Engineer: The target is cytochrome c from Acetobacteraceae: MATAQGAPAQEGGKLDVNQLFAGTCGWCHSDGGRVAGKGPKLMDTERSDEFIRNRIRNGKEGAMPAFGQMFSDADIDAIIKYIRTLKPDEG

The starting minibinder is: SREADIEQLREVIEVLSEVIEKRRRGEKVTNEEMLRKVERVKNKYAPHVTNRYVRIFVLFIRRVIIEGFPLDNKDLRYWRKFLKLLLAQQ

In silico complex, binder last:
């Protein structure tokens, strides 16, 4: 399974980080992180990268599962970069 | 291989569909029972053949269940839709 870059139809040509996010983080961080769901909106977060990294790694009891044993440090860094590049849905 | 990737995804989708339908009919299927069924799909395959997204999904669901998060049919439909999109990307 490999990442694929955008086809005109956007049917699955996204980077692996988009798919990882959708299958895990997106369960609670709705619309790819653009709106709140079970968890808060991530787009335009004022939290530092270190806060986000620690929250992903360690979770928050009762609110967010810990991902530290499932994601590598590189996976976590890719997710942080993904969050920082989020833009409103434009079409 | 691509064939194994497709089969693993299809099998997990089938497990989720079965659990969703049983629960809709009022049958009690625990989250632990669902996890065991999904793990059996993953465990059919040697580690080097196991689809990365199936492996991550199984680990994630295990963590969610261990930490006590509830999983209802809306949650299962979310993941089934995700896995169906992955399957379509062959």
């Amino acid at each position: 399974m490999a990442t694929a870059q955008g086809a005109p139809a956007q049917e699955g040509g996204k980077l692996d980080v988009n798919q990882l996010f959708a299958g895990t983080c997106g369960w609670c961080h709705s619309d790819g992180g653009r709106v709140a769901g079970k968890g808060p909106k991530l787009m335009d977060t004022e939290r530092s990268d270190e806060f986000i990294r620690n929250r992903i790694r360690n979770g928050k009891e009762g609110a967010m599962p810990a991902f530290g044993q499932m994601f590598s440090d590189a996976d976590i860094d890719a997710i942080i970069k993904y969050i920082r590049t989020l833009k409103p849905d434009e079409g | 291989s691509r064939e194994a990737d497709i089969e693993q995804l299809r099998e997990v989708i089938e497990v989720l569909s079965e659990v969703i339908e049983k629960r809709r009919r009022g049958e009690k299927v625990t989250n632990e029972e669902m996890l065991r069924k999904v793990e059996r799909v993953k465990n059919k395959y040697a580690p080097h053949v196991t689809n990365r997204y199936v492996r991550i999904f199984v680990l994630f669901i295990r963590r969610v269940i261990i930490e006590g998060f509830p999983l209802d049919n809306k949650d299962l439909r979310y993941w089934r839709k995700f896995l169906k999109l992955l399957l379509a990307q062959q």

Analyst: Every structure and outcome here is a computer prediction, with no binding measurements behind it.

Engineer: The first step makes two binder replacements, Glu67Lys and Gln89Tyr. Glu67 touches the target's Pro65 and hydrogen-bonds to its Ala66 backbone, while Gln89 hydrogen-bonds to its Gln19. What happens?

Analyst: The pair is predicted to diminish binding and is not kept. The binder shifts, Lys67 finds no lasting partner, and Tyr89 lies against the target's Ala9 and Leu15. Losing both hydrogen bonds may explain it, but either replacement could be responsible.

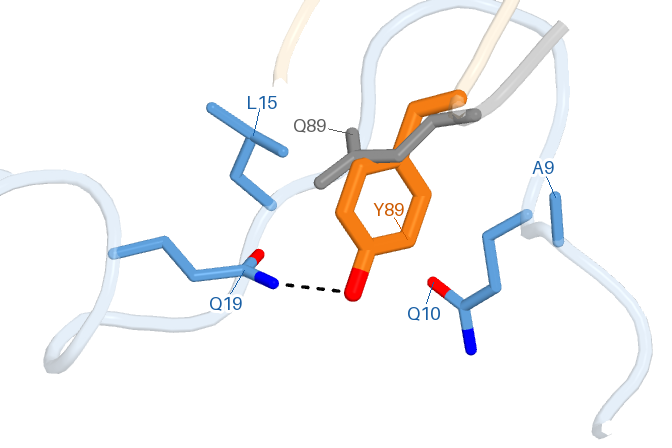
Gln89Tyr near the target's Ala9, Gln10, Leu15 and Gln19, with the old binder laid onto the new pose, the old side chain gray, the new orange and target residues blue. The close-ups each come from a single predicted structure, whose polar contacts are dashed; the discussion ignores those that don't recur across predictions.

Engineer: What about Phe82Leu? That ring in the binder's fourth helix covers the target's Gln19, Ala22 and Gly23.

Analyst: Predicted affinity is about the same, so the starting design remains the running best. Leu82 reaches only Ala22, but the binder's Phe57 moves against Gln19, Gly23 and Thr24, perhaps compensating.

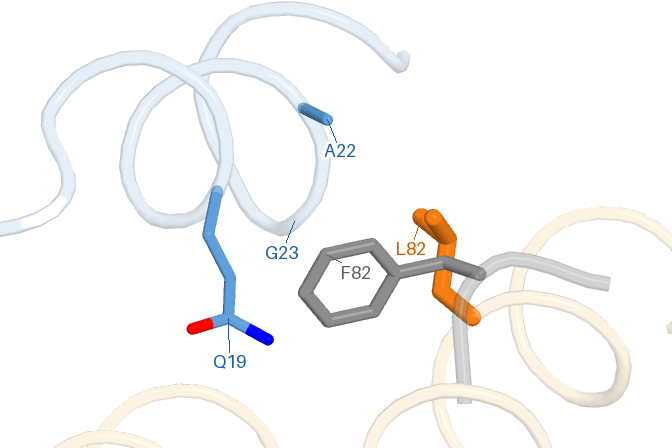
Phe82Leu beside the target's Gln19, Ala22 and Gly23.

Engineer: Arg63, in the binder's third helix, only grazes the target's Pro65, Ala66, Gln69 and Met70. How does Arg63Gln fare?

Analyst: It comes out ahead in the prediction and joins the running best. Gln63 settles against Met70, and the binder's Ile56 gains the target's Phe71. A shorter, uncharged side chain probably suits this largely nonpolar patch.

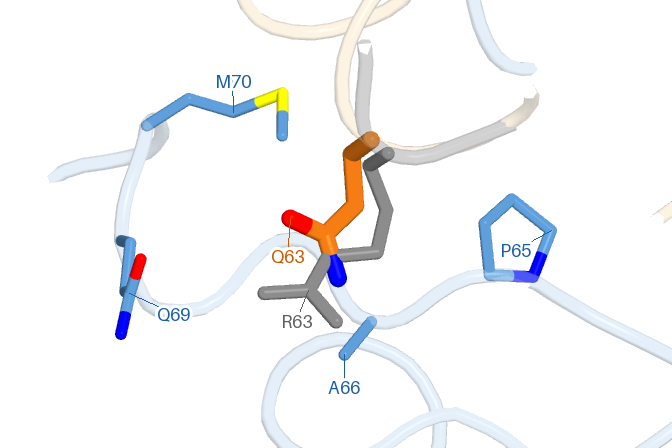
Arg63Gln with the target's Pro65, Ala66, Gln69 and Met70.

Engineer: Next come Trp79Met and Lys84Glu in the fourth helix. Trp79 leans on the target's Trp27, and Lys84 has no regular partner.

Analyst: The modelled interaction gets stronger, and both are carried forward. Met79 still meets Trp27, Glu84 stays off the target, and the binder's Phe57 gains the target's Gln19 and Thr24. Flexible methionine might let the helices seat better, but the charge reversal could also contribute.

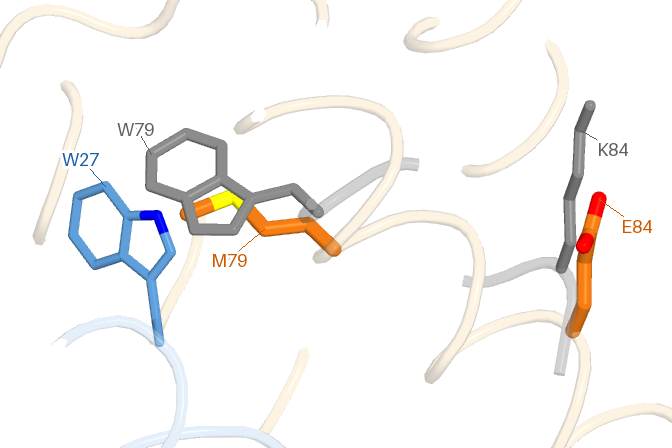
Trp79Met and Lys84Glu, with the target's Trp27.

Engineer: And Ile56Phe with Pro70Gln? Ile56 nestles against the target's Leu20, Met70 and Phe71, while Pro70, in a binder loop, skims its Trp27.

Analyst: This version underperforms badly in silico and is dropped. The binder shifts, Phe56 trades Leu20 and Phe71 for the target's Gln69, and Gln70 hardly reaches its Lys38. The ring may be too bulky for isoleucine's niche, though the loop change clouds that reading.

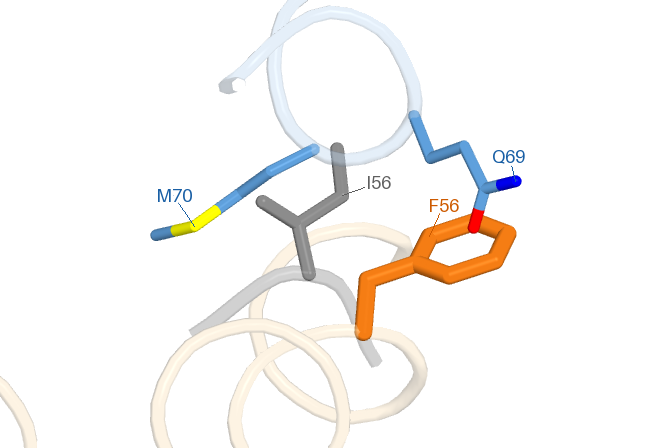
Ile56Phe near the target's Gln69 and Met70, with the old binder laid onto the new pose.

Engineer: Take Phe57His and Leu71Met. Phe57 spans the target's Gln19, Gly23 and Thr24, and Leu71 reaches its Trp27 from the binder's loop.

Analyst: The prediction hardly moves, and the running best stands. His57 retains only Gly23, while Met71 keeps Trp27. Each preserves something of the original, a flat ring or a nonpolar chain, which may be enough.

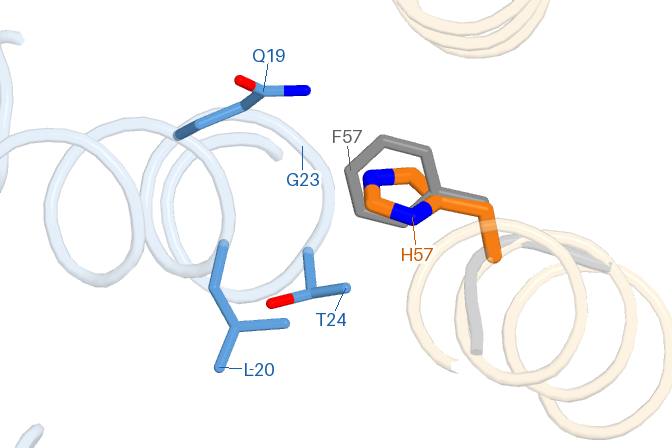
Phe57His with the target's Gln19, Leu20, Gly23 and Thr24.

Engineer: How about Ile56Tyr with Met79Leu? Ile56 sits among the target's Leu20, Met70 and Phe71, and Met79 rests on its Trp27.

Analyst: Predicted affinity is much lower, so neither stays. Leu79 keeps Trp27, but the binder shifts and Tyr56 ends up by the target's Gln69 and Met70, as phenylalanine did. The repeat suggests that aromatic rings fit poorly here, although neither ring appears on its own.

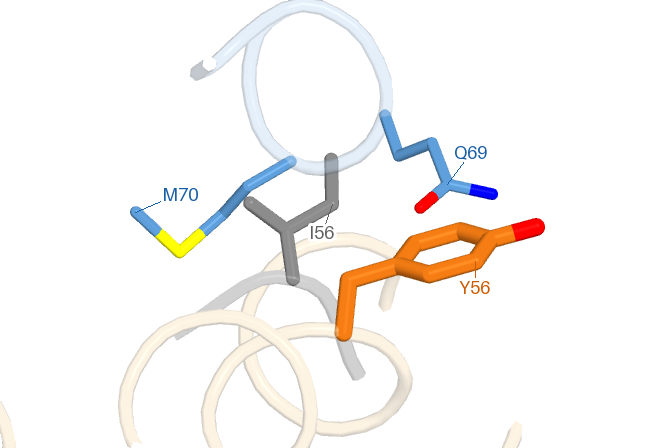
Ile56Tyr near the target's Gln69 and Met70, with the old binder laid onto the new pose.

Engineer: Phe82 now contacts the target's Ala22 and Gly23. What does Phe82Gln do?

Analyst: It falls far behind in the prediction and is discarded. Gln82 only brushes those residues, and the binder's Phe57 loses the target's Gln19 and Thr24. Since leucine is tolerated, this flat stretch of helix seems to want a nonpolar cover, aromatic or not.

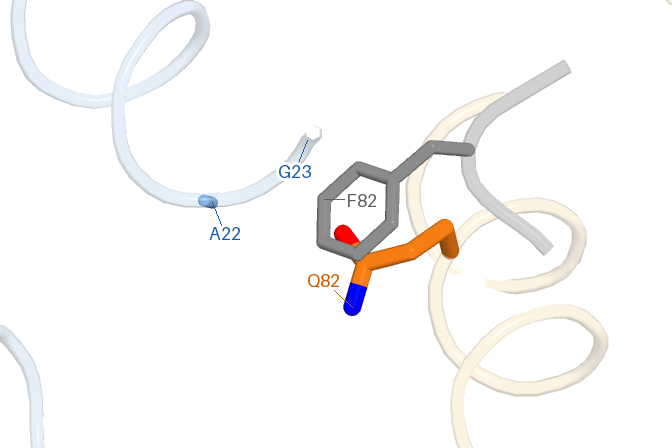
Phe82Gln beside the target's Ala22 and Gly23.

Engineer: What of Pro70Glu, where the binder's proline makes only glancing contact with the target's Trp27?

Analyst: Modelled binding is essentially unchanged, and proline stays. Glu70 has no consistent target contact, so this position appears peripheral. That also points toward Ile56Phe as the costly half of its earlier pairing with Pro70Gln.

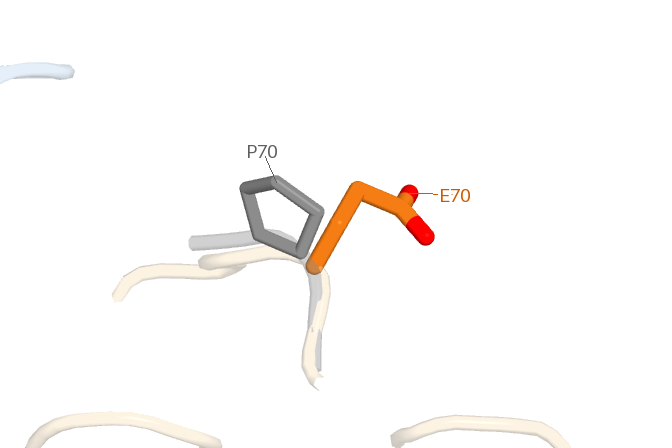
Pro70Glu, with no target residue close enough to be drawn.

Engineer: The next step combines Ile66Lys and Met79Trp. The binder's Ile66 makes no sustained target contact, and Met79 adjoins the target's Trp27.

Analyst: The modelled interaction gets weaker, and both are left out. Lys66 stays clear of the target, Trp79 meets Trp27, and the binder's Ile56 loses the target's Met70. This fits a preference for methionine at 79, but lysine could instead be disturbing the binder's own packing.

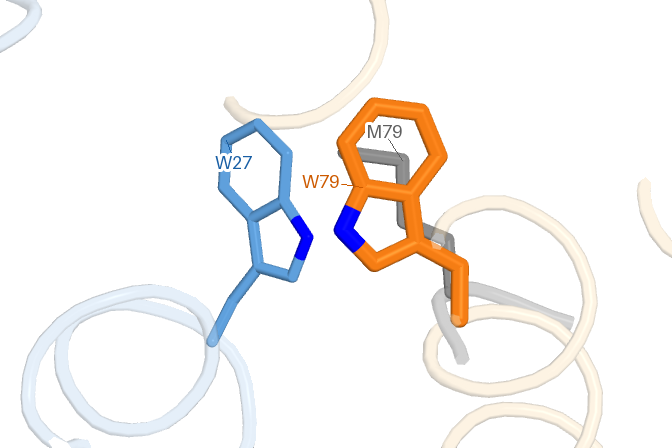
Met79Trp next to the target's Trp27.

Engineer: The binder's Phe69 lies along the target's loop of Gly62, Ala63, Met64 and Pro65. What comes of Phe69Tyr?

Analyst: It underperforms in silico, so phenylalanine remains. Tyr69 touches the target's Trp27 but leaves the loop. The added hydroxyl may be hard to accommodate against that surface.

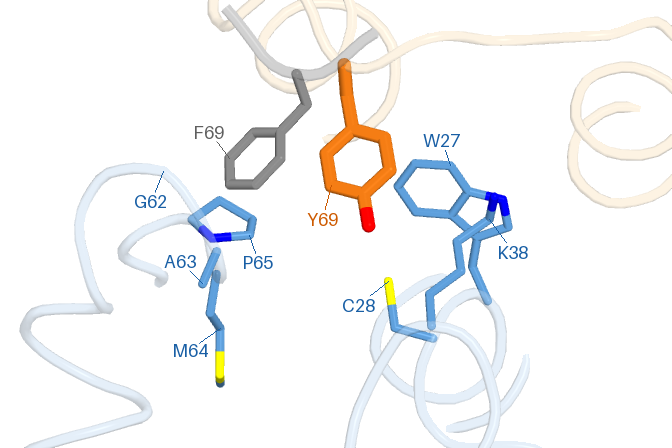
Phe69Tyr among the target's Trp27, Cys28, Lys38 and Gly62 through Pro65.

Engineer: And Glu67Ile? The glutamate meets the target's Pro65 and hydrogen-bonds to its Ala66 backbone.

Analyst: That is predicted to diminish binding sharply and is rejected. Ile67 keeps Pro65 but cannot form the hydrogen bond, and the binder's Phe69 loses the target's Gly62 and Ala63. Glutamate may help hold this end of the binder against the loop.

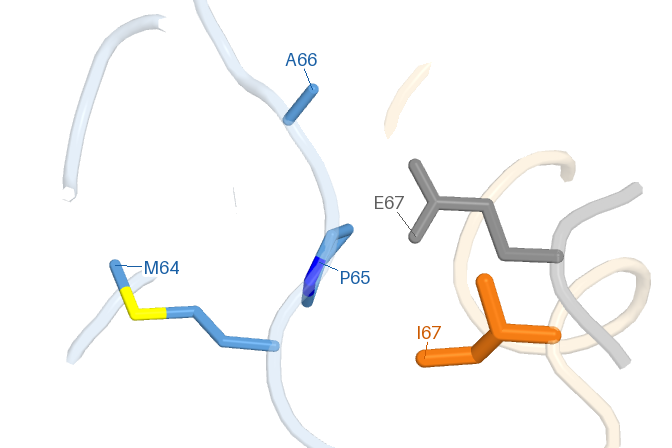
Glu67Ile with the target's Met64, Pro65 and Ala66.

Engineer: Starting from that same glutamate, with its Pro65 contact and Ala66 bond, how does Glu67Trp compare?

Analyst: It too comes out far behind in the prediction, and Glu67 is retained. Trp67 spreads over the target's Ala63, Met64 and Pro65, yet the hydrogen bond is gone and the binder's Gln63 loses the target's Met70. Extra nonpolar contact apparently cannot substitute for a well-placed acceptor.

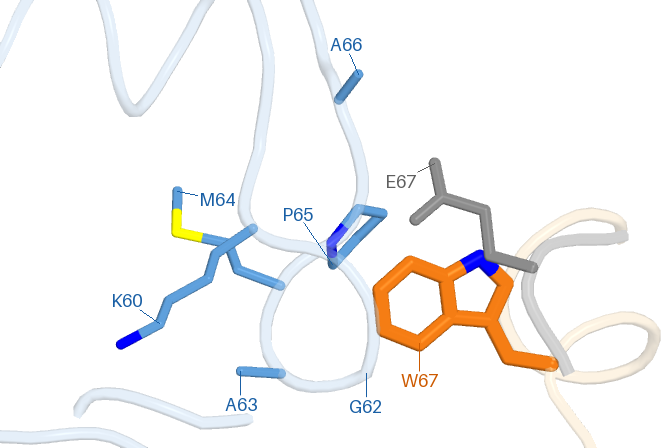
Glu67Trp beside the target's Lys60 and Gly62 through Ala66.

Engineer: Now Arg52Lys and Leu59Tyr, in the third helix. Arg52 forms a salt bridge with the target's Asp75, and Leu59 touches its Met70.

Analyst: Predicted affinity is lower, and the running best is unchanged. Lys52 keeps the salt bridge, while Tyr59 keeps Met70 and hydrogen-bonds to the target's Gln69. However, the binder's Glu67 and Tyr53 lose bonds to the target's backbone at Ala66 and Lys14. The contacts don't reveal which replacement is responsible.

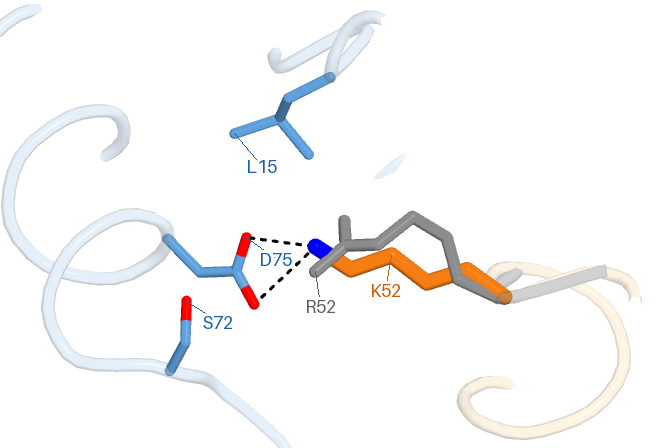
Arg52Lys with the target's Leu15, Ser72 and Asp75.

Engineer: Phe60, midway along that helix, presses against the target's Thr24, Trp27 and Phe67. What follows from Phe60Pro?

Analyst: It underperforms severely in silico and is set aside. No reliable bound arrangement emerges, so its contacts cannot be read. Proline removes a central ring and tends to break helices, and either effect could be the cause.

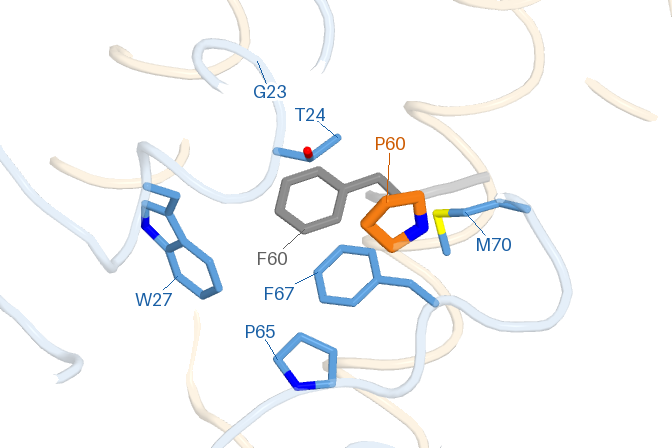
Phe60Pro laid onto the earlier design's pose, near the target's Gly23, Thr24, Trp27, Pro65, Phe67 and Met70.

Engineer: Consider Tyr53Met. The binder's tyrosine hydrogen-bonds to the target's backbone at Lys14 and Asp16, and touches its Asp16, Gln19 and Leu20.

Analyst: This is predicted to boost binding greatly, and it enters the running best. Met53 gives up those hydrogen bonds and lies against the target's Leu15, Gln19 and Leu20. A flexible nonpolar chain likely fits between the leucines better than a rigid ring. The tyrosine's bonds come and go across earlier steps, so they may be worth little.

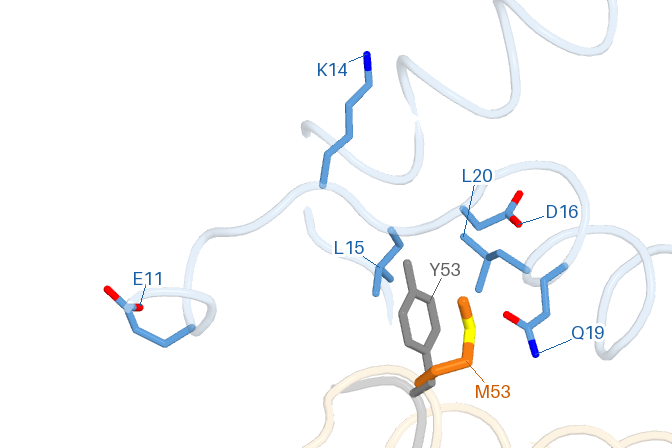
Tyr53Met with the target's Glu11, Lys14, Leu15, Asp16, Gln19 and Leu20.

Engineer: What about Phe57Gln, changing the ring that covers the target's Gln19, Gly23 and Thr24?

Analyst: The modelled interaction gets much weaker, so Phe57 stays. Gln57 hydrogen-bonds to Thr24, but the binder's Met53 loses the target's Leu15, and Ile56 loses its Leu20 and Met70. Given that histidine is tolerated alongside Leu71Met, a flat ring may be what keeps this helix seated.

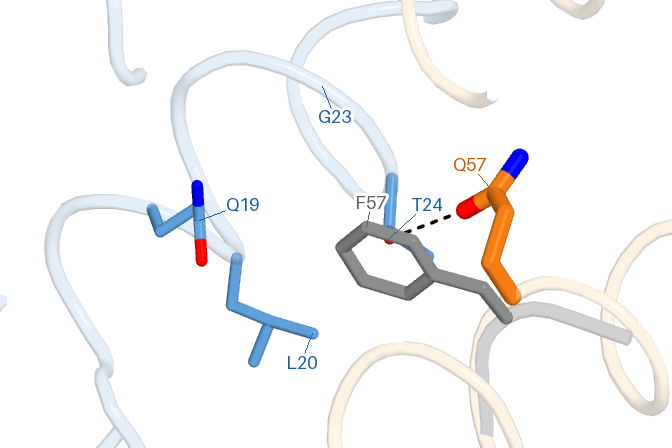
Phe57Gln beside the target's Gln19, Leu20, Gly23 and Thr24.

Engineer: And Phe69Pro? In the running best, Phe69 contacts both the target's Trp27 and its loop from Gly62 to Pro65.

Analyst: Predicted affinity is far lower, and the replacement is not adopted. Pro69 retains only Trp27 and Ala63, and the binder's Glu67 gains a backbone hydrogen bond to the target's Gly62. Proline is probably too short to cover the loop, and may reshape the binder's backbone too.

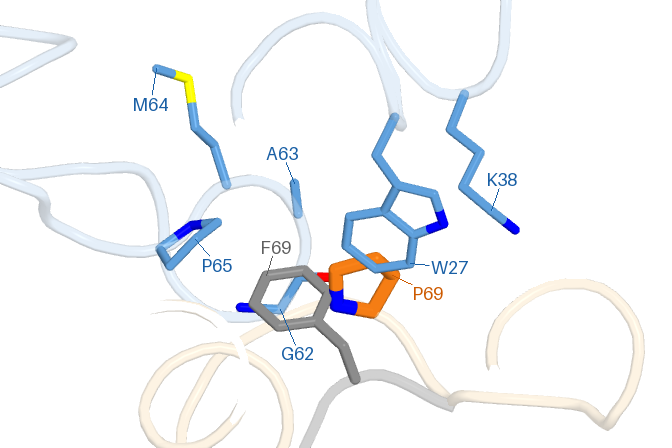
Phe69Pro among the target's Trp27, Lys38 and Gly62 through Pro65.

Engineer: Which design is best overall?

Analyst: The one carrying Tyr53Met, Arg63Gln, Trp79Met and Lys84Glu. It comes out far ahead of the start in the prediction, with a confidently modelled interface. Its sequence is: SREADIEQLREVIEVLSEVIEKRRRGEKVTNEEMLRKVERVKNKYAPHVTNRMVRIFVLFIRQVIIEGFPLDNKDLRYMRKFLELLLAQQ

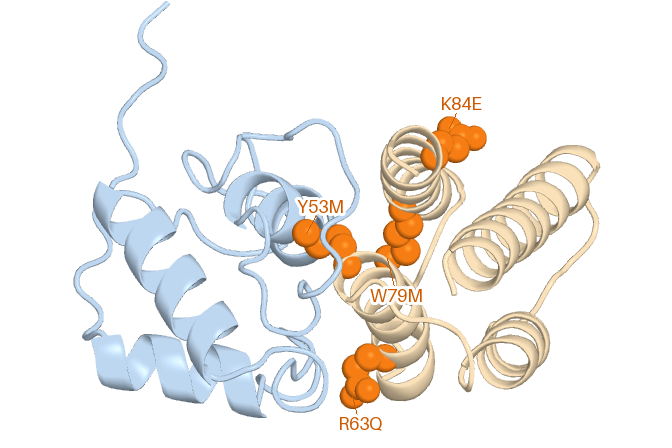
The final complex, with the target pale blue, the binder pale orange and side chains that differ from the start as orange spheres.

Engineer: So what does this target want from a binder?

Analyst: The predictions favor a mostly nonpolar face around the target's Trp27, formed by the binder's Phe60, Val64, Phe69, Leu71, Tyr78 and Met79. Beside it, they favor flexible methionine at 53 for the target's leucines, compact isoleucine at 56, a ring at 57, and phenylalanine or leucine at 82. Neutral glutamine at 63 suits the target's Met70, and phenylalanine at 69 suits the neighbouring loop.

Among polar contacts, the predictions favor Glu67 reaching the target's Ala66 backbone. Salt bridges also feature, from the binder's Arg52 to the target's Asp75 and from the binder's own Asp75 to the target's Lys38, though no step isolates their value.

They disfavor glutamine at 57 or 82, proline at 60 or 69, tyrosine at 69, isoleucine or tryptophan at 67, and probably aromatic rings at 56.